A nanobody against an alphaproteobacterial antibiotic biosynthesis monooxygenase

This site posed a problem of mixed chemistry. Exposed acidic and polar groups lay close to hydrocarbon side chains, and beside them ran a strand whose backbone offered hydrogen bonds. A binder had to cover the nonpolar surface while giving partners to the polar groups it shielded from water. The target was an antibiotic biosynthesis monooxygenase from Alphaproteobacteria, and the binder was a 120-residue nanobody.

Target sequence: MTHTFFNIITLPEGDDTEALKAWAAVGDWMEQQPGFLGSTLYRNRRQPNTLINKGRYETEDSFMASVKNPEFQRLSQVLTDLGVERLAGLYDEIKSFGAGGN

Starting nanobody: QVQLVESGGGLVQAGGSLRLSCAASGSISDINNMGWYRQAPGKQREVVATSNRDGTARYADSVKGRFTISRDNDKNTVDLQMNNLKPEDTADYYCRAMRDGFFVNTEVYWGQGTQVTVSS

The predicted pose of the binder on its target:
Amino acid sequence: MTHTFFNIITLPEGDDTEALKAWAAVGDWMEQQPGFLGSTLYRNRRQPNTLINKGRYETEDSFMASVKNPEFQRLSQVLTDLGVERLAGLYDEIKSFGAGGN
Amino acid sequence: QVQLVESGGGLVQAGGSLRLSCAASGSISDINNMGWYRQAPGKQREVVATSNRDGTARYADSVKGRFTISRDNDKNTVDLQMNNLKPEDTADYYCRAMRDGFFVNTEVYWGQGTQVTVSS
């Protein structure tokens, strides 16, 4: 059973080059962590400073070990220094709907 | 848990100067980002200037060269020196503080605001 993580991200207005570079550094580090199954970062087309990251982990313990790691905290702090707001959590699926069974 | 109180707003003629001050209720040494935002009537709130923990400042293009943000961790304040004020700078000015929260979340704190009016 996998654990789905969503992070709703608000970037500061204006040039987001530094913020996206800082995000990529967190992602690069996370790719090397046990139990990480991947993530995808999405940008809201009409609200370009709003992003959502969807991540998956093998277990809640693997997620917790990663985010409690001092290196994660150091990398994440760069985002906070840049004023990047984040609202995140683990999500349970409530319902799903198929589009014809492919 | 962090309370922010702005002061220094008022009425000033175009070309004049004001200094806004934001006082925090506690130490700001662990506050990652502090800054000033403004909202004019009928407009969305916009960033004016921010300062990260090491004092690196960022400014909106509309205020570069006229405004200076300074952060004093000993006094637990962040100030905005506003020079060569224009009527377009008329707005409510808000102080914001942001730090790391639980896990990957952030904690965001806002002050109640101070009014700046620049008469032509």

Every structure and binding outcome here came from computer modelling, and none was measured. Residues are numbered sequentially along each chain, without an antibody numbering scheme. All mutations were in the binder, and each variant was made from and compared with the incumbent, the best design up to that point.

In the starting model, the binder's CDR3 loop ran along the target strand from Glu85 to Ala88 and reached the helical residues Met64, Val67 and Phe72. CDR1 and CDR2 gathered around the target's Asp81.

1. V104T, in CDR3, gave a poorer predicted binder. Val104 had packed against the target's Phe5, Val67, Phe72 and Ala88 and made a backbone hydrogen bond to its Arg86. The variant could not be placed reliably on the target. Threonine has nearly the shape of valine, so the likely cost was bringing a hydroxyl into nonpolar surroundings.

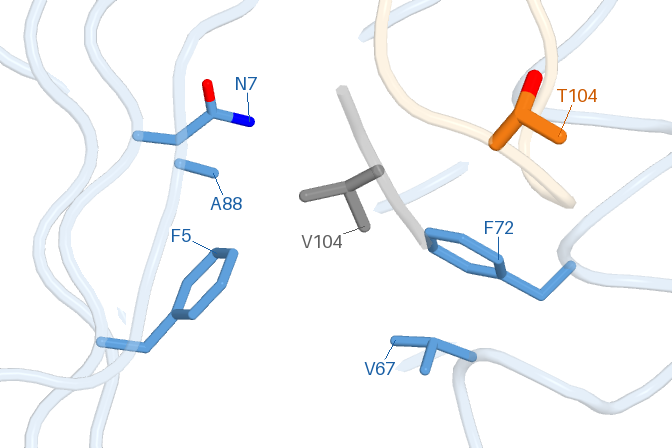
V104T laid onto the earlier pose near target Phe5, Val67, Phe72 and Ala88, with the old side chain gray, the new one orange and target residues blue. The close-ups each come from a single predicted structure, whose polar contacts are dashed; the text goes by what most predictions agree on, which may be fewer bonds.

2. R58T in CDR2 and R99P in CDR3 were together predicted to be highly damaging. Arg58 had formed a salt bridge with the target's Glu18, while Arg99 only grazed its Thr80. No dependable complex emerged. Threonine could not keep the ion pair and proline may have distorted the loop, but their effects could not be separated.

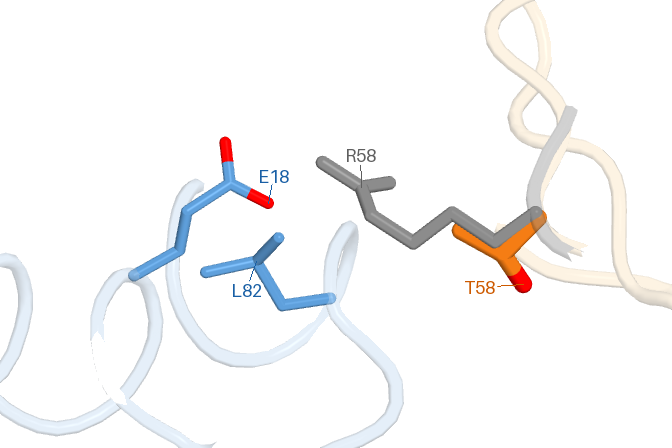
R58T laid onto the earlier pose, with target Glu18 and Leu82.

3. R96F, at the base of CDR3, made a much poorer predicted binder. Arg96 had paired with Glu85 on the target strand, and the variant's position was uncertain. A phenyl ring offers neither positive charge nor hydrogen bond donors, so it probably left that carboxylate poorly compensated.

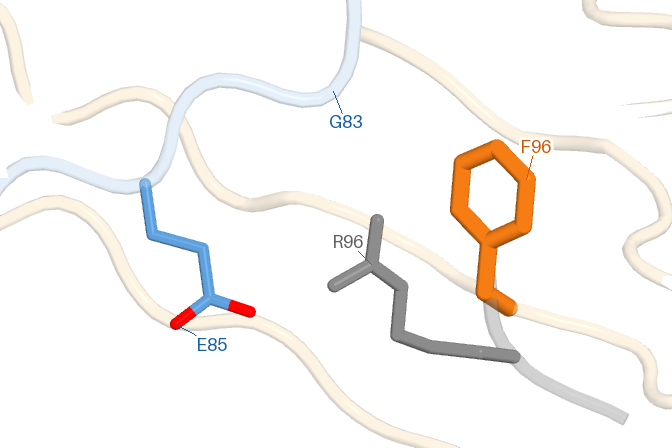
R96F beside target Gly83 and Glu85.

4. Combining R96E with N105A in CDR3 was predicted to be severely damaging, and no binding geometry could be trusted. Glutamate put a negative charge where Arg96 had bridged to the target's Glu85. Alanine removed the amide with which Asn105 had hydrogen bonded to the backbone of target Ala88. Repulsion was a plausible cause, though neither mutation was tested alone.

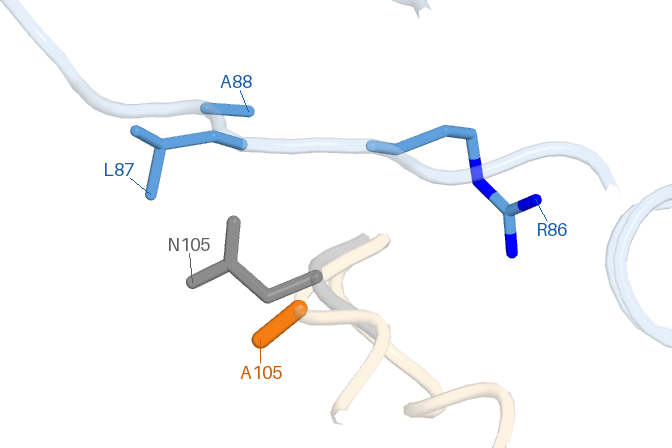
N105A laid onto the earlier pose, with target Arg86, Leu87 and Ala88.

5. The variant carrying N52H in CDR2 and V108T in CDR3 was a far poorer predicted binder. Asn52 had rested against the target's Asp81 and Val108 against its Glu85, but the new complex was unresolved. Histidine may have crowded the first contact, or threonine may have weakened the nonpolar packing of the second.

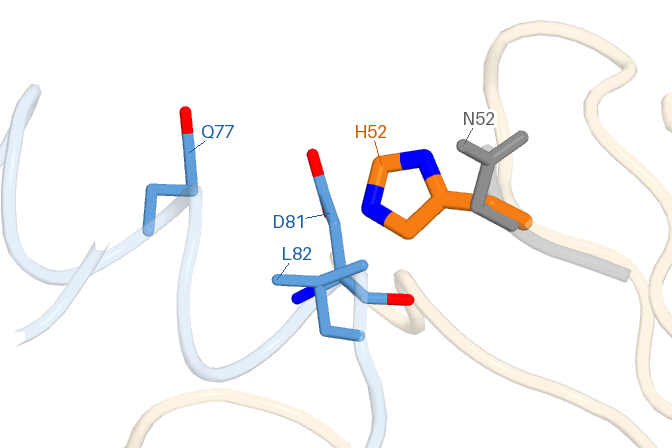
N52H laid onto the earlier pose, with target Gln77, Asp81 and Leu82.

6. R99S alone was predicted to be very damaging. Arg99 had made only glancing contact with the target's Thr80, yet the serine variant lacked a credible placement. The contacts did not explain this. Arginine may have supported the shape of CDR3 or supplied helpful charge near an acidic surface.

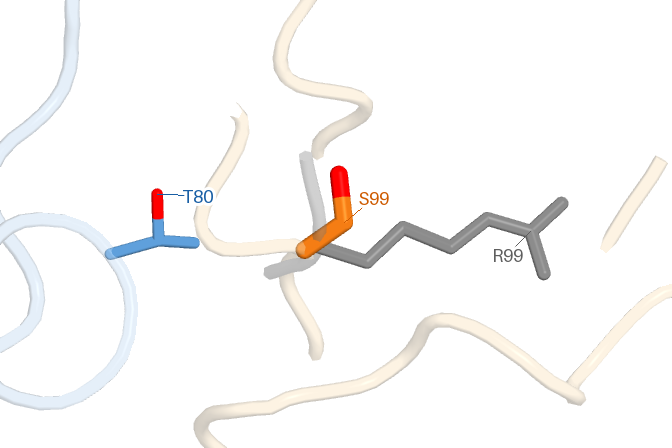
R99S laid onto the earlier pose, with target Thr80.

7. With V108A, the nanobody became a much poorer predicted binder and had no well-defined position. Val108 had packed on the target's Glu85. Even a charged residue has methylene groups to pack against, and the single methyl of alanine was perhaps too small to cover them or to brace the loop.

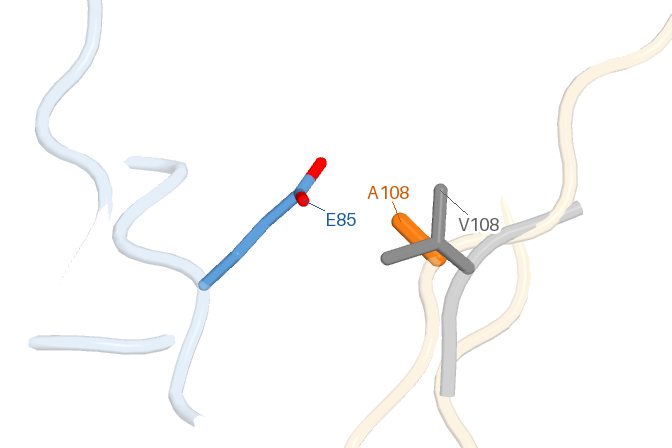
V108A next to target Glu85.

8. N32L in CDR1 with M98V in CDR3 was predicted to be strongly damaging. Asn32 had touched the target's Thr80 and hydrogen bonded to its Asp81, while Met98 lay across target Thr80, Gly83, Val84 and Glu85. The model gave no secure replacement for these contacts. Leucine cannot make that side-chain hydrogen bond, and valine lacks the reach of methionine, so either could have contributed.

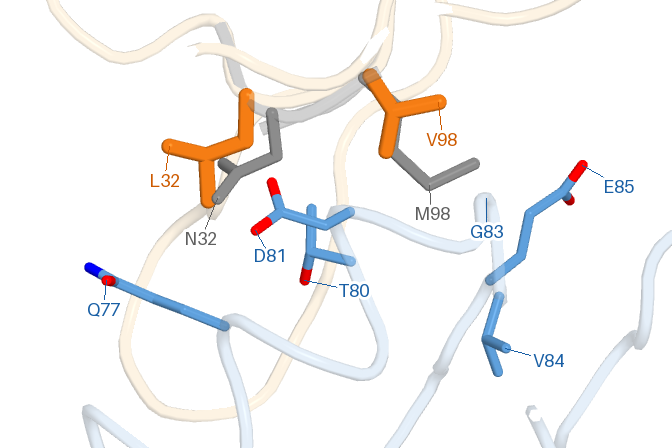
N32L and M98V, with target Gln77, Thr80, Asp81, Gly83, Val84 and Glu85.

9. A far poorer predicted binder came from R53K in CDR2 plus T106D in CDR3. Arg53 had only brushed the target's Gln77 and Asp81. Thr106 had packed on target Glu85 and Arg86 and hydrogen bonded to the Arg86 backbone through both its main chain and its hydroxyl. The variant's placement was doubtful. Lysine kept the charge, so suspicion fell more on aspartate, which lacks that hydroxyl and might repel Glu85.

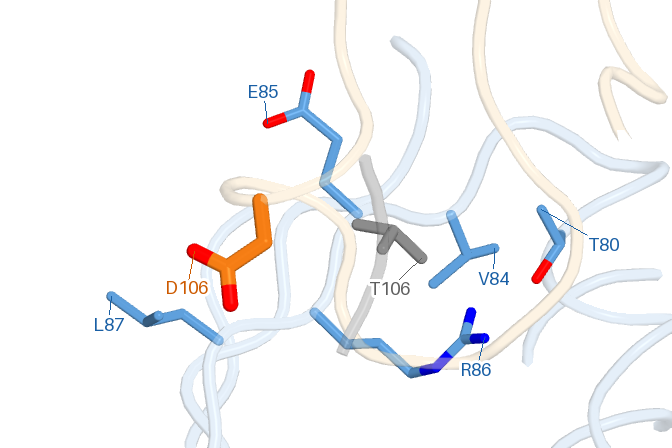
T106D laid onto the earlier pose, with target Thr80 and Val84 through Leu87.

10. N33I in CDR1 and V104R were jointly predicted to be very damaging, and left the complex ill defined. Asn33 had hydrogen bonded to the backbone of the target's Asp81 and packed on its Gly83. Isoleucine has no polar group for that bond, while arginine brought bulk and charge to the nonpolar patch that Val104 had occupied. Both were plausible liabilities.

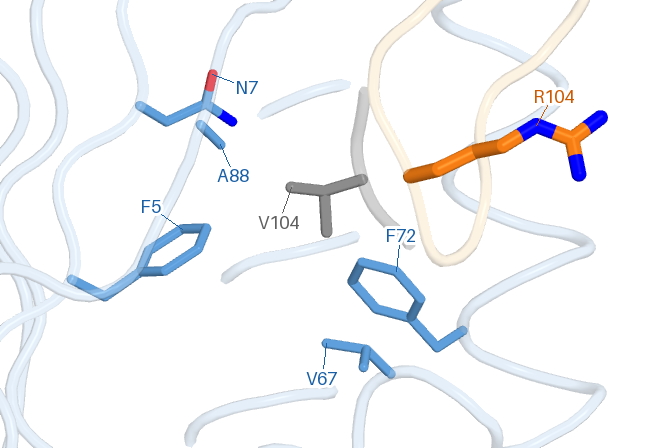
V104R laid onto the earlier pose, with target Phe5, Asn7, Val67, Phe72 and Ala88.

11. M98W produced a much poorer predicted binder, with no convincing fit to the target. Flexible Met98 had followed the surface from target Thr80 to Glu85. Tryptophan is also hydrophobic, but its broad, rigid ring system probably could not fit the same space.

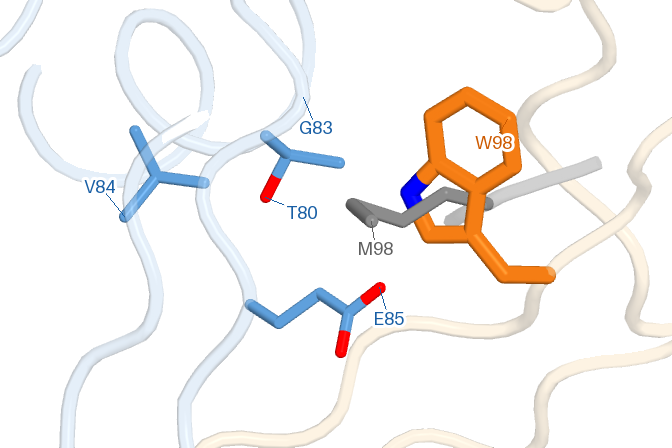
M98W, with target Thr80, Gly83, Val84 and Glu85.

12. F103R, in CDR3, was predicted to be severely damaging. Phe103 had packed on the target's Met64 and Val67, and the arginine variant found no reliable position. It likely suffered from placing a charge on nonpolar surface, close to the target's like-charged Lys68.

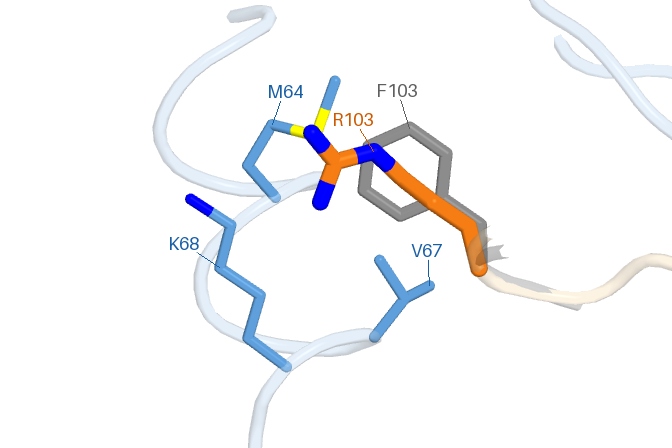
F103R beside target Met64, Val67 and Lys68.

13. The CDR3 pair D100V and T106V gave a far poorer predicted binder whose placement was unclear. Asp100 had hydrogen bonded to the target's Thr80 and formed a salt bridge with its Arg86. Valine could do neither, and at position 106 it removed the hydroxyl that had bonded to the target backbone. The variant did not reveal which loss mattered.

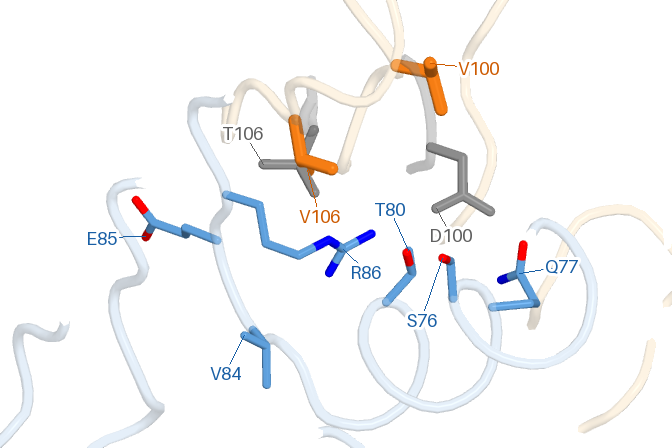
D100V and T106V, with target Ser76, Gln77, Thr80 and Val84 through Arg86.

14. V104G together with V108P was predicted to be highly damaging, and no trustworthy complex resulted. Glycine removed the side chain that had met the hydrophobic patch around target Phe72. Proline replaced the valine lying on target Glu85, and because it restricts the backbone and lacks an amide hydrogen, it may have disrupted CDR3. Neither could be blamed individually.

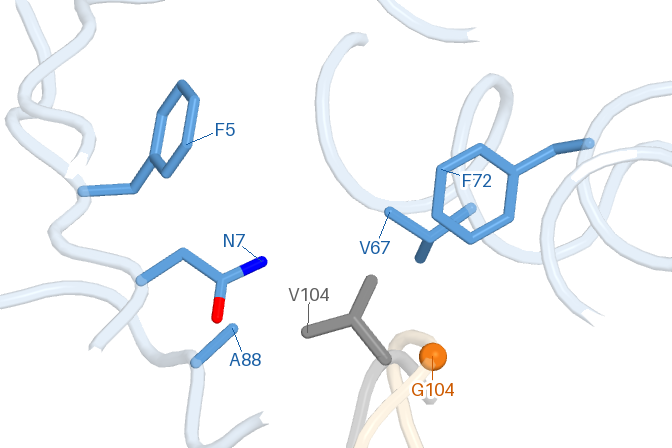
V104G, with target Phe5, Asn7, Val67, Phe72 and Ala88.

15. N33M with R53T yielded a much poorer predicted binder, without a settled orientation. Methionine could not reproduce the hydrogen bond from Asn33 to the target's Asp81 backbone. Threonine removed a positive charge near that aspartate, although Arg53 had scarcely touched it. Either mutation may have weakened the polar network there.

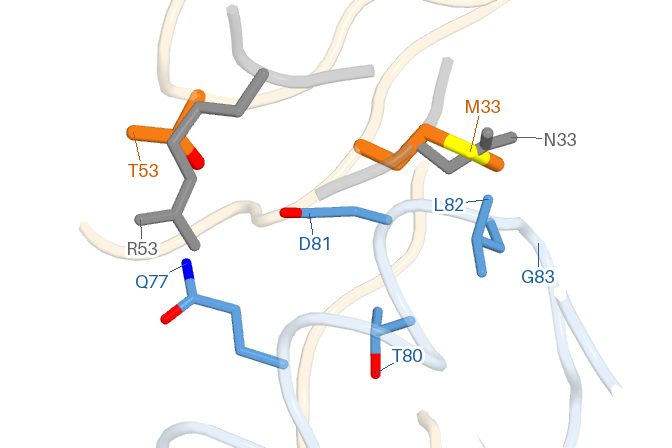
N33M and R53T, with target Gln77 and Thr80 through Gly83.

16. D100L was predicted to be advantageous, and the variant replaced the starting design as incumbent. Leucine gave up the hydrogen bond to target Thr80 and the salt bridge to target Arg86, and instead packed along the target helix at Ser76, Gln77 and Thr80. Elsewhere, binder Asn32 gained a hydrogen bond to target Gln77, and framework Val47 gained a backbone hydrogen bond to target Glu13. The wider contact apparently outweighed the lost polar bonds, which often contribute little when water can compete for them.

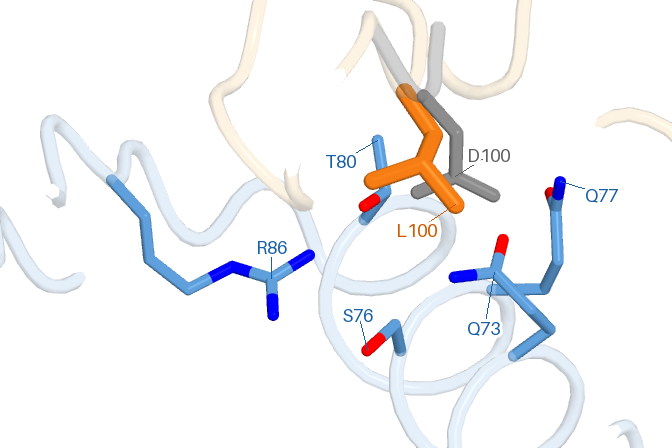
D100L, with target Gln73, Ser76, Gln77, Thr80 and Arg86.

17. M98L with L100E was predicted to be tolerated, about level with the incumbent, which was retained. Leu98 kept contact with the target's Gly83 and Glu85 but lost its Thr80 and Val84. Glu100 packed on target Ser76 and Gln77, hydrogen bonded to Ser76 and Thr80, and restored the salt bridge to target Arg86. Binder Thr106 gained a hydrogen bond to the target's Val84 backbone, while binder Asn105 lost its packing on target Leu87. Gains and losses may have cancelled. Both leucine and glutamate reached further along the helix than aspartate, suggesting that reach mattered more than charge at position 100.

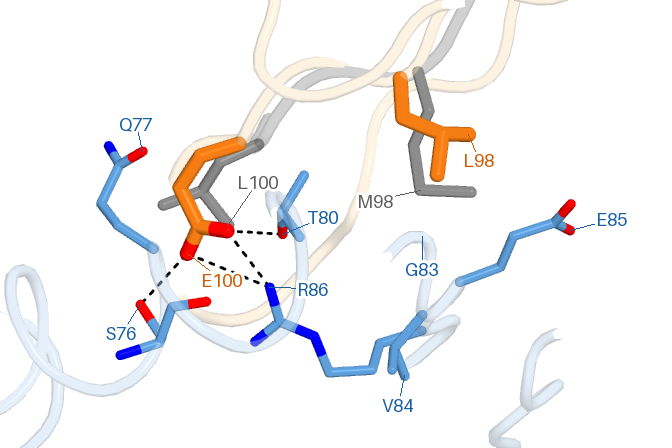
M98L and L100E, with target Ser76, Gln77, Thr80 and Gly83 through Arg86.

18. D54E in CDR2 with V104G gave a far better predicted binder, which became the incumbent. Neither Asp54 nor Glu54 made steady contact with the target. In the previous incumbent, Val104 had packed only on target Phe72, whereas Gly104 made a backbone hydrogen bond to target Arg86. Binder Phe103 added packing on target Lys68, and binder Arg58 exchanged its salt bridge with target Glu18 for a hydrogen bond to the target's Asp15 backbone. Glycine may have let the loop settle against the strand, although a contribution from D54E could not be excluded. The contrast with variant 14 pointed to the proline there, or to the different residues at positions 54 and 100.

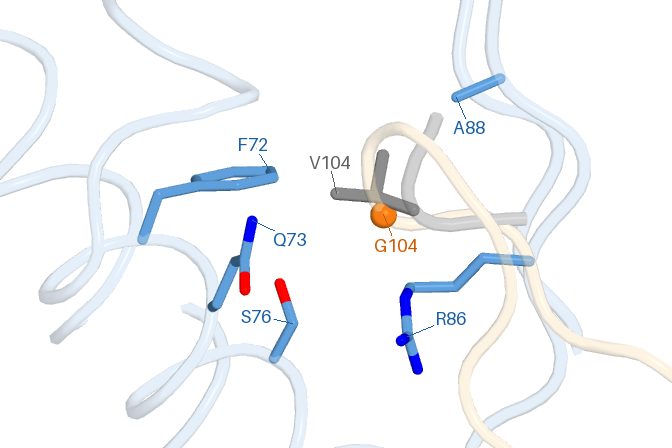
V104G, with target Phe72, Gln73, Ser76, Arg86 and Ala88.

The best design overall was variant 18, carrying D54E, D100L and V104G. It was a far better predicted binder than the starting nanobody, and its interface was modelled with confidence.

Final nanobody: QVQLVESGGGLVQAGGSLRLSCAASGSISDINNMGWYRQAPGKQREVVATSNREGTARYADSVKGRFTISRDNDKNTVDLQMNNLKPEDTADYYCRAMRLGFFGNTEVYWGQGTQVTVSS

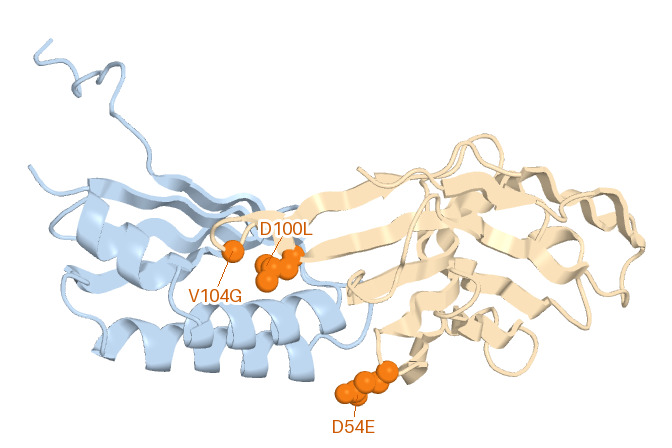
The whole final complex, with the target pale blue, the binder pale orange and the side chains that differ from the start as orange spheres.

The predictions favored a CDR3 fitted closely to the target strand. Binder Gly104, Asn105 and Thr106 supplied hydrogen bonds to the target's Arg86 and Ala88, while the positive charge of binder Arg96 and the branched hydrocarbon of Val108 met target Glu85. Against the helices, the models favored an aromatic ring at binder position 103, a flexible nonpolar chain at 98, and a side chain at 100 long enough to reach target Ser76 and Gln77. Around target Asp81, the best design kept binder Asn32, Asn33, Asn52 and Arg53, the last now forming a salt bridge, though these positions were only ever mutated alongside others.

The predictions argued against a bulky ring at binder position 98, a charge at 103, threonine or arginine at 104, alanine at 108, and loss of the arginine at 96 or 99. They favored preserving the hydrogen bonds to the target backbone, whereas the salt bridges to target Arg86 and Glu18 were dispensable.